The target is a YCII-related domain-containing protein.

Target sequence: MFVLELSYTAPLEAVDALLPDHVAWLDGLYEQGVFLASGRKEPREGGVILAVAGDRARIEEITAGDPFVRAGVCAYRVTEFVATKTAPGLERYRETLG

Starting nanobody, numbered sequentially along the chain: EVQLVESGGGLVQPGGSLRLSCAASGRTFNIIFDGWFRQAPGQEREFVALIILKDGKTDYSDSAKGRFTISRDNAKNTVYLQMNSLKPEDTGVYFCAAAVRSKDIELYWGQGTQVTVSS

Computed backbone of the complex, before any changes:
Amino acid sequence: MFVLELSYTAPLEAVDALLPDHVAWLDGLYEQGVFLASGRKEPREGGVILAVAGDRARIEEITAGDPFVRAGVCAYRVTEFVATKTAPGLERYRETLG
Amino acid sequence: EVQLVESGGGLVQPGGSLRLSCAASGRTFNIIFDGWFRQAPGQEREFVALIILKDGKTDYSDSAKGRFTISRDNAKNTVYLQMNSLKPEDTGVYFCAAAVRSKDIELYWGQGTQVTVSS
Repeated sequence: MFVLELSYTAPLEAVDALLPDHVAWLDGLYEQGVFLASGRKEPREGGVILAVAGDRARIEEITAGDPFVRAGVCAYRVTEFVATKTAPGLERYRETLG
Repeated sequence: EVQLVESGGGLVQPGGSLRLSCAASGRTFNIIFDGWFRQAPGQEREFVALIILKDGKTDYSDSAKGRFTISRDNAKNTVYLQMNSLKPEDTGVYFCAAAVRSKDIELYWGQGTQVTVSS
């Protein structure tokens, strides 16, 4: 499972101009079952995405396709973790240590 | 494709003024925003100013606020940076950039114009 932390590297005006394109990209990855949840950071300095499918190489390819990355207005930090515990109802996402 | 060409750089004394221009050519009808960035030797490229085509909103770096003004002539596809009260710290290569929506979003850069502020 992956945490995709994005940080804005351009003013919010440029980010807002691209927000519809970014949302369309997110919707595609939700439809494919790759993304589980995402949201804006507080304070508004970027966002966080929880990805539940793919390996590191695939996840990095996916982030390179983000309109924010293509326009140079954000950078990603990708953290992989083993989700050994989940909330009730999310057991299908639970992982085991190898 | 979009091509960007900067002009207007040069040597100026501290406290002086320069006006940079960036002319866009090619498939320019889908530009989302234009911006100015600068790079001093041994430094990372840093944001200076941007302007959004759709609504004309602007933003500036802290170092540019109050001294620099970005503007755009949409008929000429040209973005300008008026730089007043120049300081030695403003020395560097100034690049214009354009974010363009086509099939995908792409960022294009000019080749840069040198600005030198020196006594």

All structures and binding outcomes here come from computer modelling, not from measurement.

What does Leu107Ile do in the nanobody's CDR3?

Prediction: The mutation is expected to diminish binding. Leu107 rests against the target's Ala71, but with isoleucine the model finds no reliable complex. Both are equally greasy, so branching nearer the backbone may be the problem.

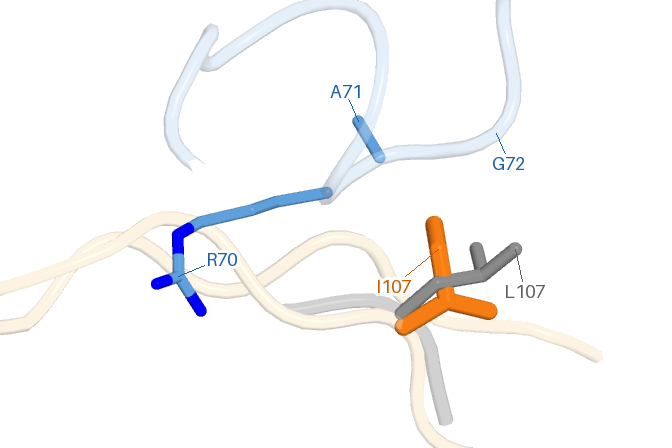
Leu107Ile near target Arg70, Ala71 and Gly72, with the old side chain gray, the new one orange and target residues blue. Dashes in these pictures mark polar contacts in a single prediction; the text goes by what most predictions agree on, which may be fewer bonds.

How about Ile52Leu in CDR2 together with Leu107Tyr?

Prediction: The calculation disfavors the pair. Ile52 normally lies against target Glu13 and Ala17, and Leu107 against Ala71. The variant has no dependable placement, and either change in shape could be responsible.

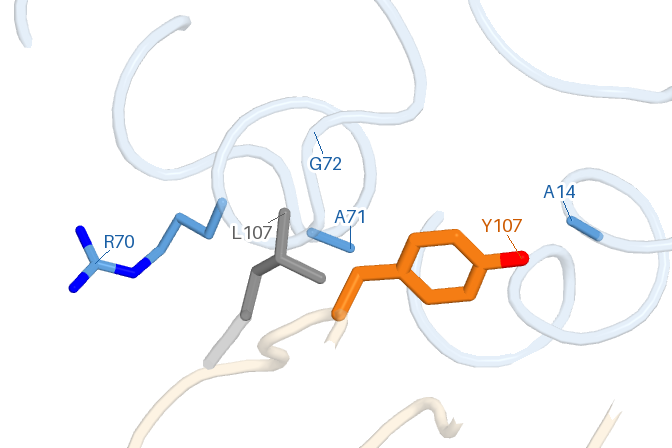
Leu107Tyr near target Ala14, Arg70 and Ala71.

What happens with Phe33Lys, Leu50Ile, Ile52Leu and Asp59Glu?

Prediction: Binding is predicted to weaken. The original residues cover the target from Pro11 to Ala17, with CDR1's Phe33 on Ala14 and Val73. No convincing complex forms. Lysine seems ill suited to that nonpolar patch, though its effect is not isolated.

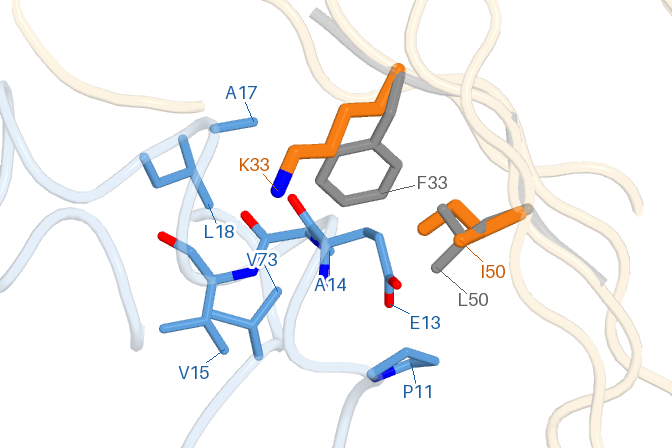
Phe33Lys and Leu50Ile laid onto the earlier pose, near target Pro11, Ala14 and Val73.

And Phe33Met, Ile52Leu, Ile105Leu and Leu107Phe?

Prediction: This variant is modelled to bind more weakly. CDR3's Ile105 nestles among target Leu18, Asp21, Pro67, Arg70 and Ala71. Every replacement is hydrophobic, yet the docking becomes uncertain, suggesting that shape matters too.

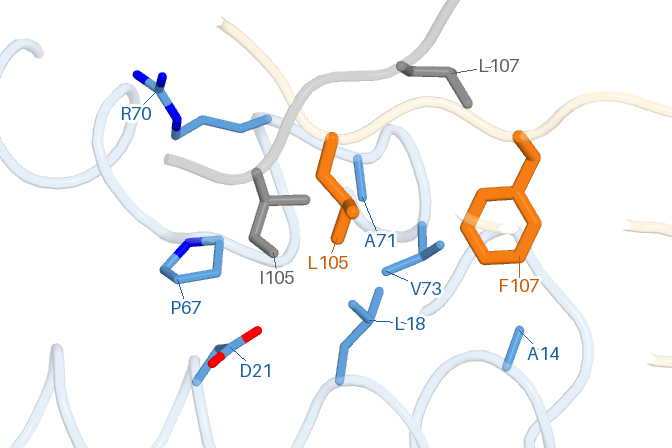
Ile105Leu and Leu107Phe near target Leu18, Pro67 and Ala71.

What does Ile105Ala do alone?

Prediction: It is disfavored by the calculation, which no longer settles on a pose. A lone methyl group probably fills too little of the space between the target's Leu18, Pro67 and Ala71.

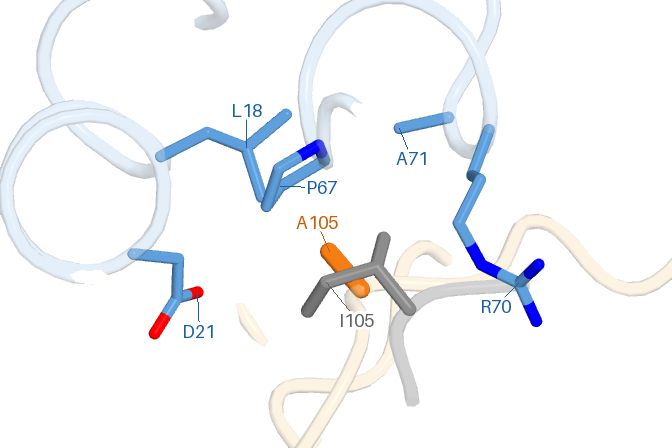
Ile105Ala near target Leu18, Pro67 and Ala71.

What about Asp59Asn in CDR2?

Prediction: The mutation is predicted to boost binding greatly, making this the best design so far. Asp59 touches target Pro11 and Glu13, placing one negative charge beside another. Asparagine keeps both contacts and hydrogen-bonds to Glu13, so a likely repulsion becomes an attraction at almost the same size. Elsewhere, the binder's Ile32 gains contact with Leu18, and Ile105 gains a backbone hydrogen bond to Arg70.

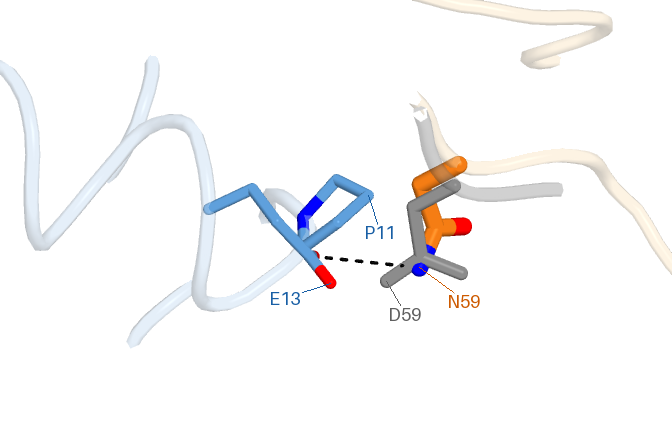
Asp59Asn beside target Pro11 and Glu13.

Building on that design, how do Asn59Leu and Arg101Asn fare?

Prediction: Computed binding falls sharply, with no trustworthy pose. Leucine cannot hydrogen-bond to target Glu13, and asparagine cannot reproduce the salt bridge from CDR3's Arg101 to target Asp21. Either loss could matter.

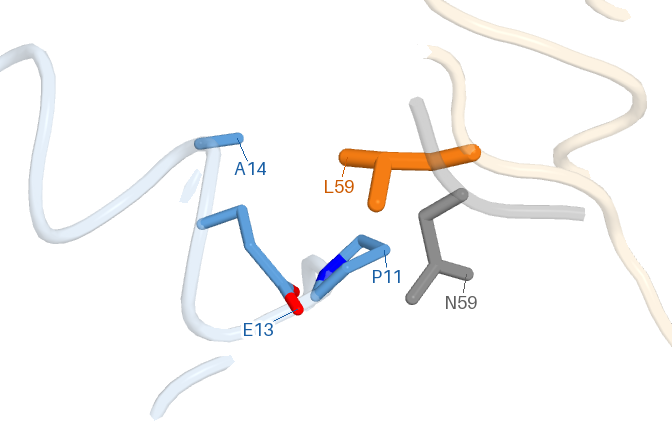
Asn59Leu near target Pro11, Glu13 and Ala14.

What does Asp104Pro do in CDR3?

Prediction: Binding is expected to stay about the same, and Asp104 remains. Proline leans on the target's Arg70 as aspartate does, so a negative charge seems unnecessary here. The binder's Arg101 adds packing against Asp21 and a hydrogen bond to the Ala17 backbone, without a net benefit.

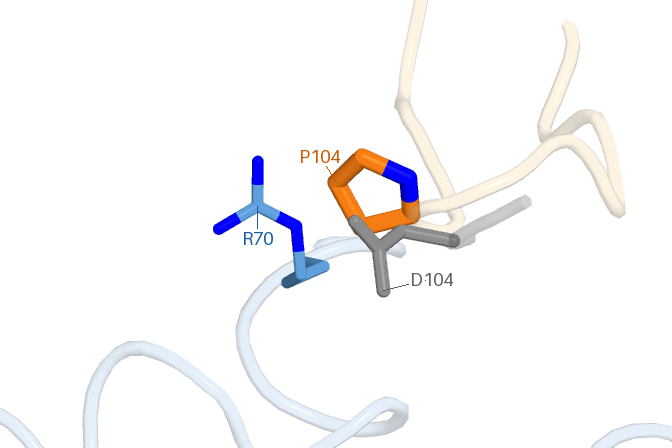
Asp104Pro beside target Arg70.

How does Arg101His compare?

Prediction: It is predicted to diminish binding. The salt bridge to target Asp21 gives way to a hydrogen bond. Histidine is shorter and mostly neutral, which suggests that this carboxylate prefers a long, positive partner.

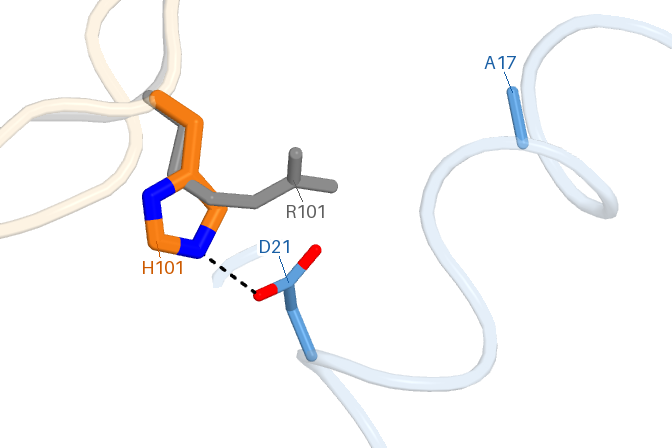
Arg101His near target Ala17 and Asp21.

What about Phe33Tyr with Thr58Lys?

Prediction: The calculation is indifferent, and neither mutation is kept. Tyrosine preserves the ring's contacts with target Ala14 and Val73 and adds a hydrogen bond to the Ala71 backbone, while the binder's Ala99 settles against Ala71. In CDR2, Thr58 only grazes Glu13, and lysine makes no lasting contact. Extra contacts need not improve a design.

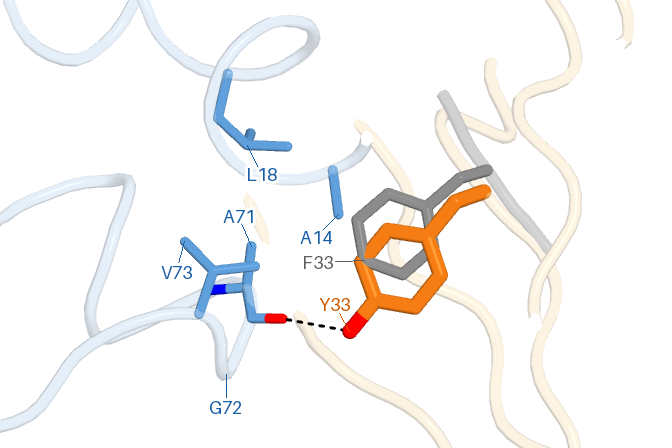
Phe33Tyr near target Ala14, Ala71 and Val73.

What follows from Ile32Tyr, Asn59Gln, Ala99Ile and Arg101Ile?

Prediction: The variant is expected to bind far more weakly, and cannot be placed reliably. It enlarges the side chains facing target Ala17, Leu18 and Ala71, lengthens Glu13's hydrogen-bond partner and removes the charge paired with Asp21. These effects cannot be separated.

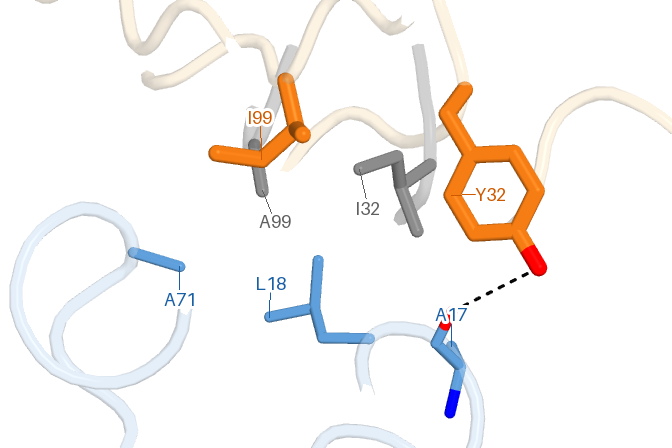
Ile32Tyr and Ala99Ile near target Ala17, Leu18 and Ala71.

How do Phe33Trp and Ile52Leu fare together?

Prediction: They are strongly disfavored by the calculation, which yields no clear complex. Tryptophan may be too bulky for phenylalanine's place on target Ala14 and Val73. However, Ile52Leu, facing Glu13 and Ala17, has appeared only in losing variants and could also be responsible.

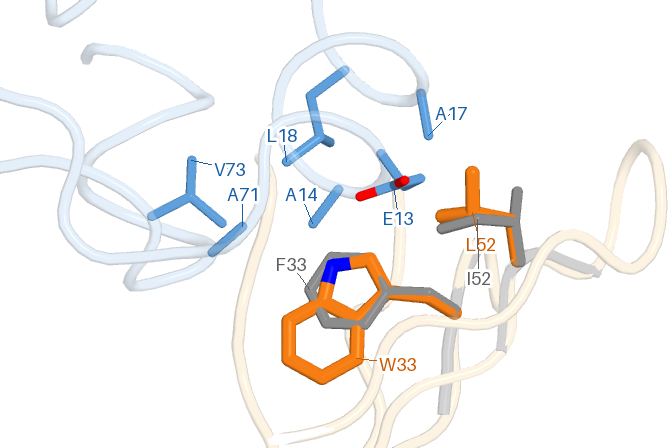
Phe33Trp and Ile52Leu laid onto the earlier pose, near target Glu13, Ala14, Ala17 and Val73.

What about Ile32Val, Asn59Tyr, Arg101Ile and Ile105Thr?

Prediction: Modelled binding drops steeply, and the nanobody sits differently. Tyr59 still touches target Pro11 and hydrogen-bonds to Glu13, but Val32 loses hold of Ala17 and Leu18, and Ile101 loses Asp21. The more polar Thr105 leaves isoleucine's niche for Ala17. Keeping the Glu13 bond apparently cannot offset the rest.

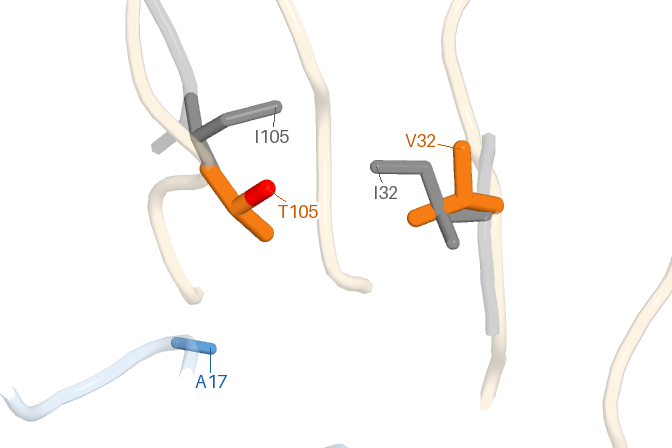
Ile105Thr and Ile32Val near target Ala17, with the old binder laid onto the new pose.

What does Phe33Val do alone?

Prediction: It is predicted to diminish binding severely, leaving no dependable pose. Valine is hydrophobic but probably too short to replace the ring over target Ala14 and Val73.

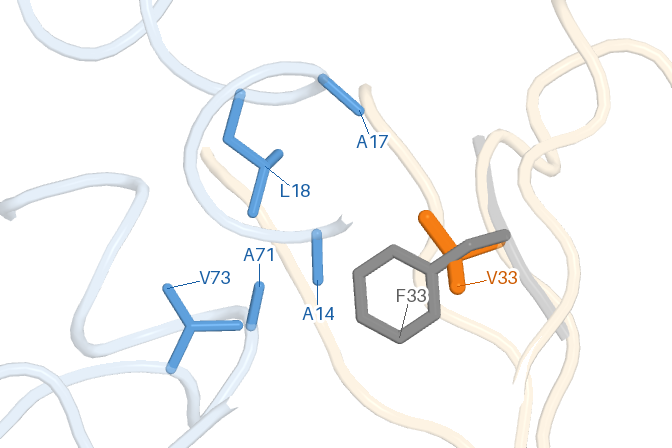
Phe33Val laid onto the earlier pose, near target Ala14, Leu18 and Val73.

How about Ile105Val with Glu106Asp in CDR3?

Prediction: This variant is predicted to bind more tightly and becomes the best design so far. Valine retains target Leu18, Asp21, Pro67 and Ala71, and stops packing against Arg70 while keeping the backbone hydrogen bond to it. Aspartate preserves glutamate's salt bridge to Arg70, and the binder's Arg101 now also packs against Asp21. Shorter side chains may seat the loop more snugly, though neither mutation is tested alone.

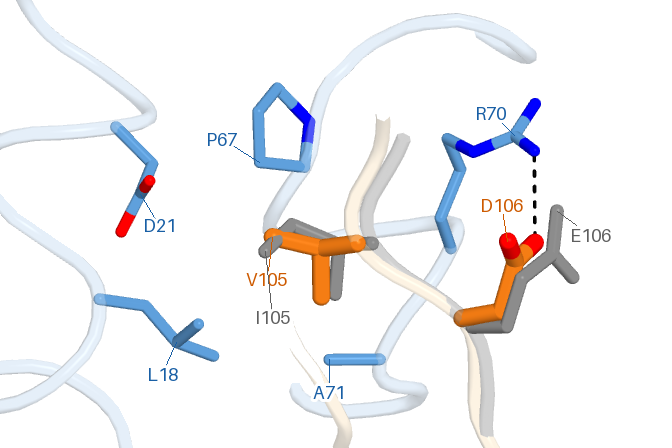
Ile105Val and Glu106Asp near target Leu18, Asp21, Pro67, Arg70 and Ala71.

From there, what does Asp106Pro do?

Prediction: The calculation heavily disfavors it and finds no convincing complex. Proline cannot form the salt bridge to target Arg70, and its rigid ring may also distort the loop.

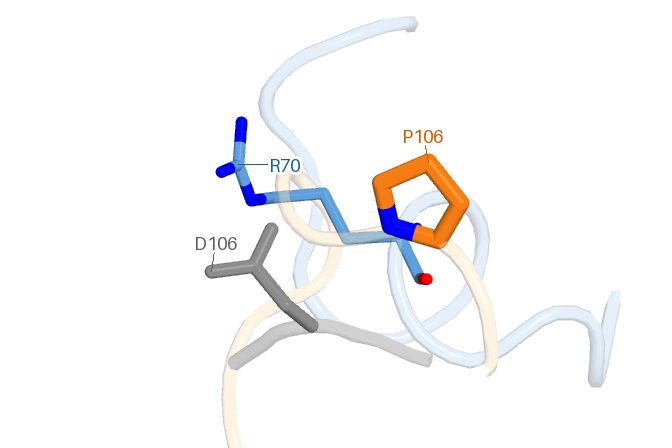
Asp106Pro laid onto the earlier pose, beside target Arg70.

What happens with Phe29Ser, Ala99Val, Ser102Asn and Asp104Arg?

Prediction: The set is predicted to boost binding and is carried forward. Val99 packs against target Ala71, which alanine only brushes, a plausible source of the gain. Positions 29 in CDR1 and 102 in CDR3 make no steady target contact before or after. Arg104 still leans on Arg70 but now brings a like charge close to it, and the binder's Phe33 loses Val73. The contacts explain the result only partly, and no single mutation earns the credit.

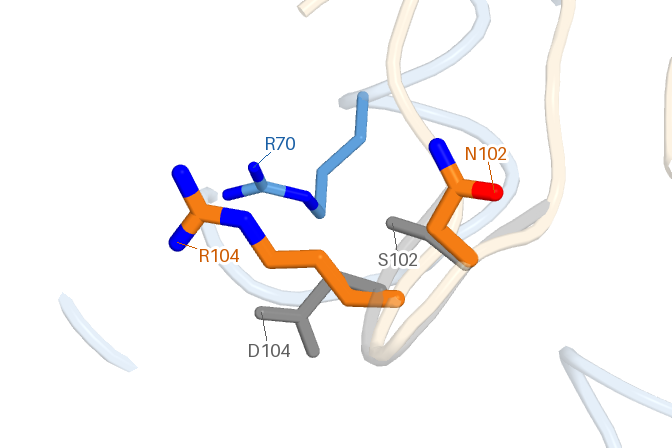
Asp104Arg and Ser102Asn, with target Arg70.

That variant is the best overall, with a confidently modelled interface and far stronger predicted binding than the start. It carries Phe29Ser, Asp59Asn, Ala99Val, Ser102Asn, Asp104Arg, Ile105Val and Glu106Asp.

Final sequence: EVQLVESGGGLVQPGGSLRLSCAASGRTSNIIFDGWFRQAPGQEREFVALIILKDGKTNYSDSAKGRFTISRDNAKNTVYLQMNSLKPEDTGVYFCAAVVRNKRVDLYWGQGTQVTVSS

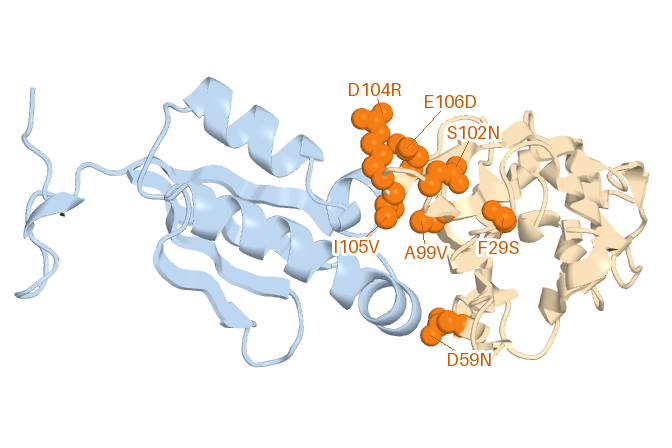
The final complex, with the target pale blue, the binder pale orange and side chains that differ from the start as orange spheres.

So what does this target want? The predictions favor well-fitted hydrophobic side chains on its helices and neighboring loops. The binder's Phe33 covers Ala14 and Leu18, with tyrosine apparently tolerated. Ile32 lies on Ala17 and Leu18, Ile52 on Glu13 and Ala17, and Phe47 and Leu50 on Pro11. Val105 fits among Leu18, Asp21 and Pro67, while Val99 and Leu107 meet Ala71.

Around these, the predictions favor a matching partner for each charged target residue: neutral, hydrogen-bonding Asn59 for Glu13, positive Arg101 for Asp21, and acidic Asp106 for Arg70, which also hydrogen-bonds with the binder at positions 105 and 107. Position 104 seems permissive. They disfavor an acid at 59, histidine at 101, proline at 106, shrinking to valine at 33 or alanine at 105, and even the modest swap to isoleucine at 107.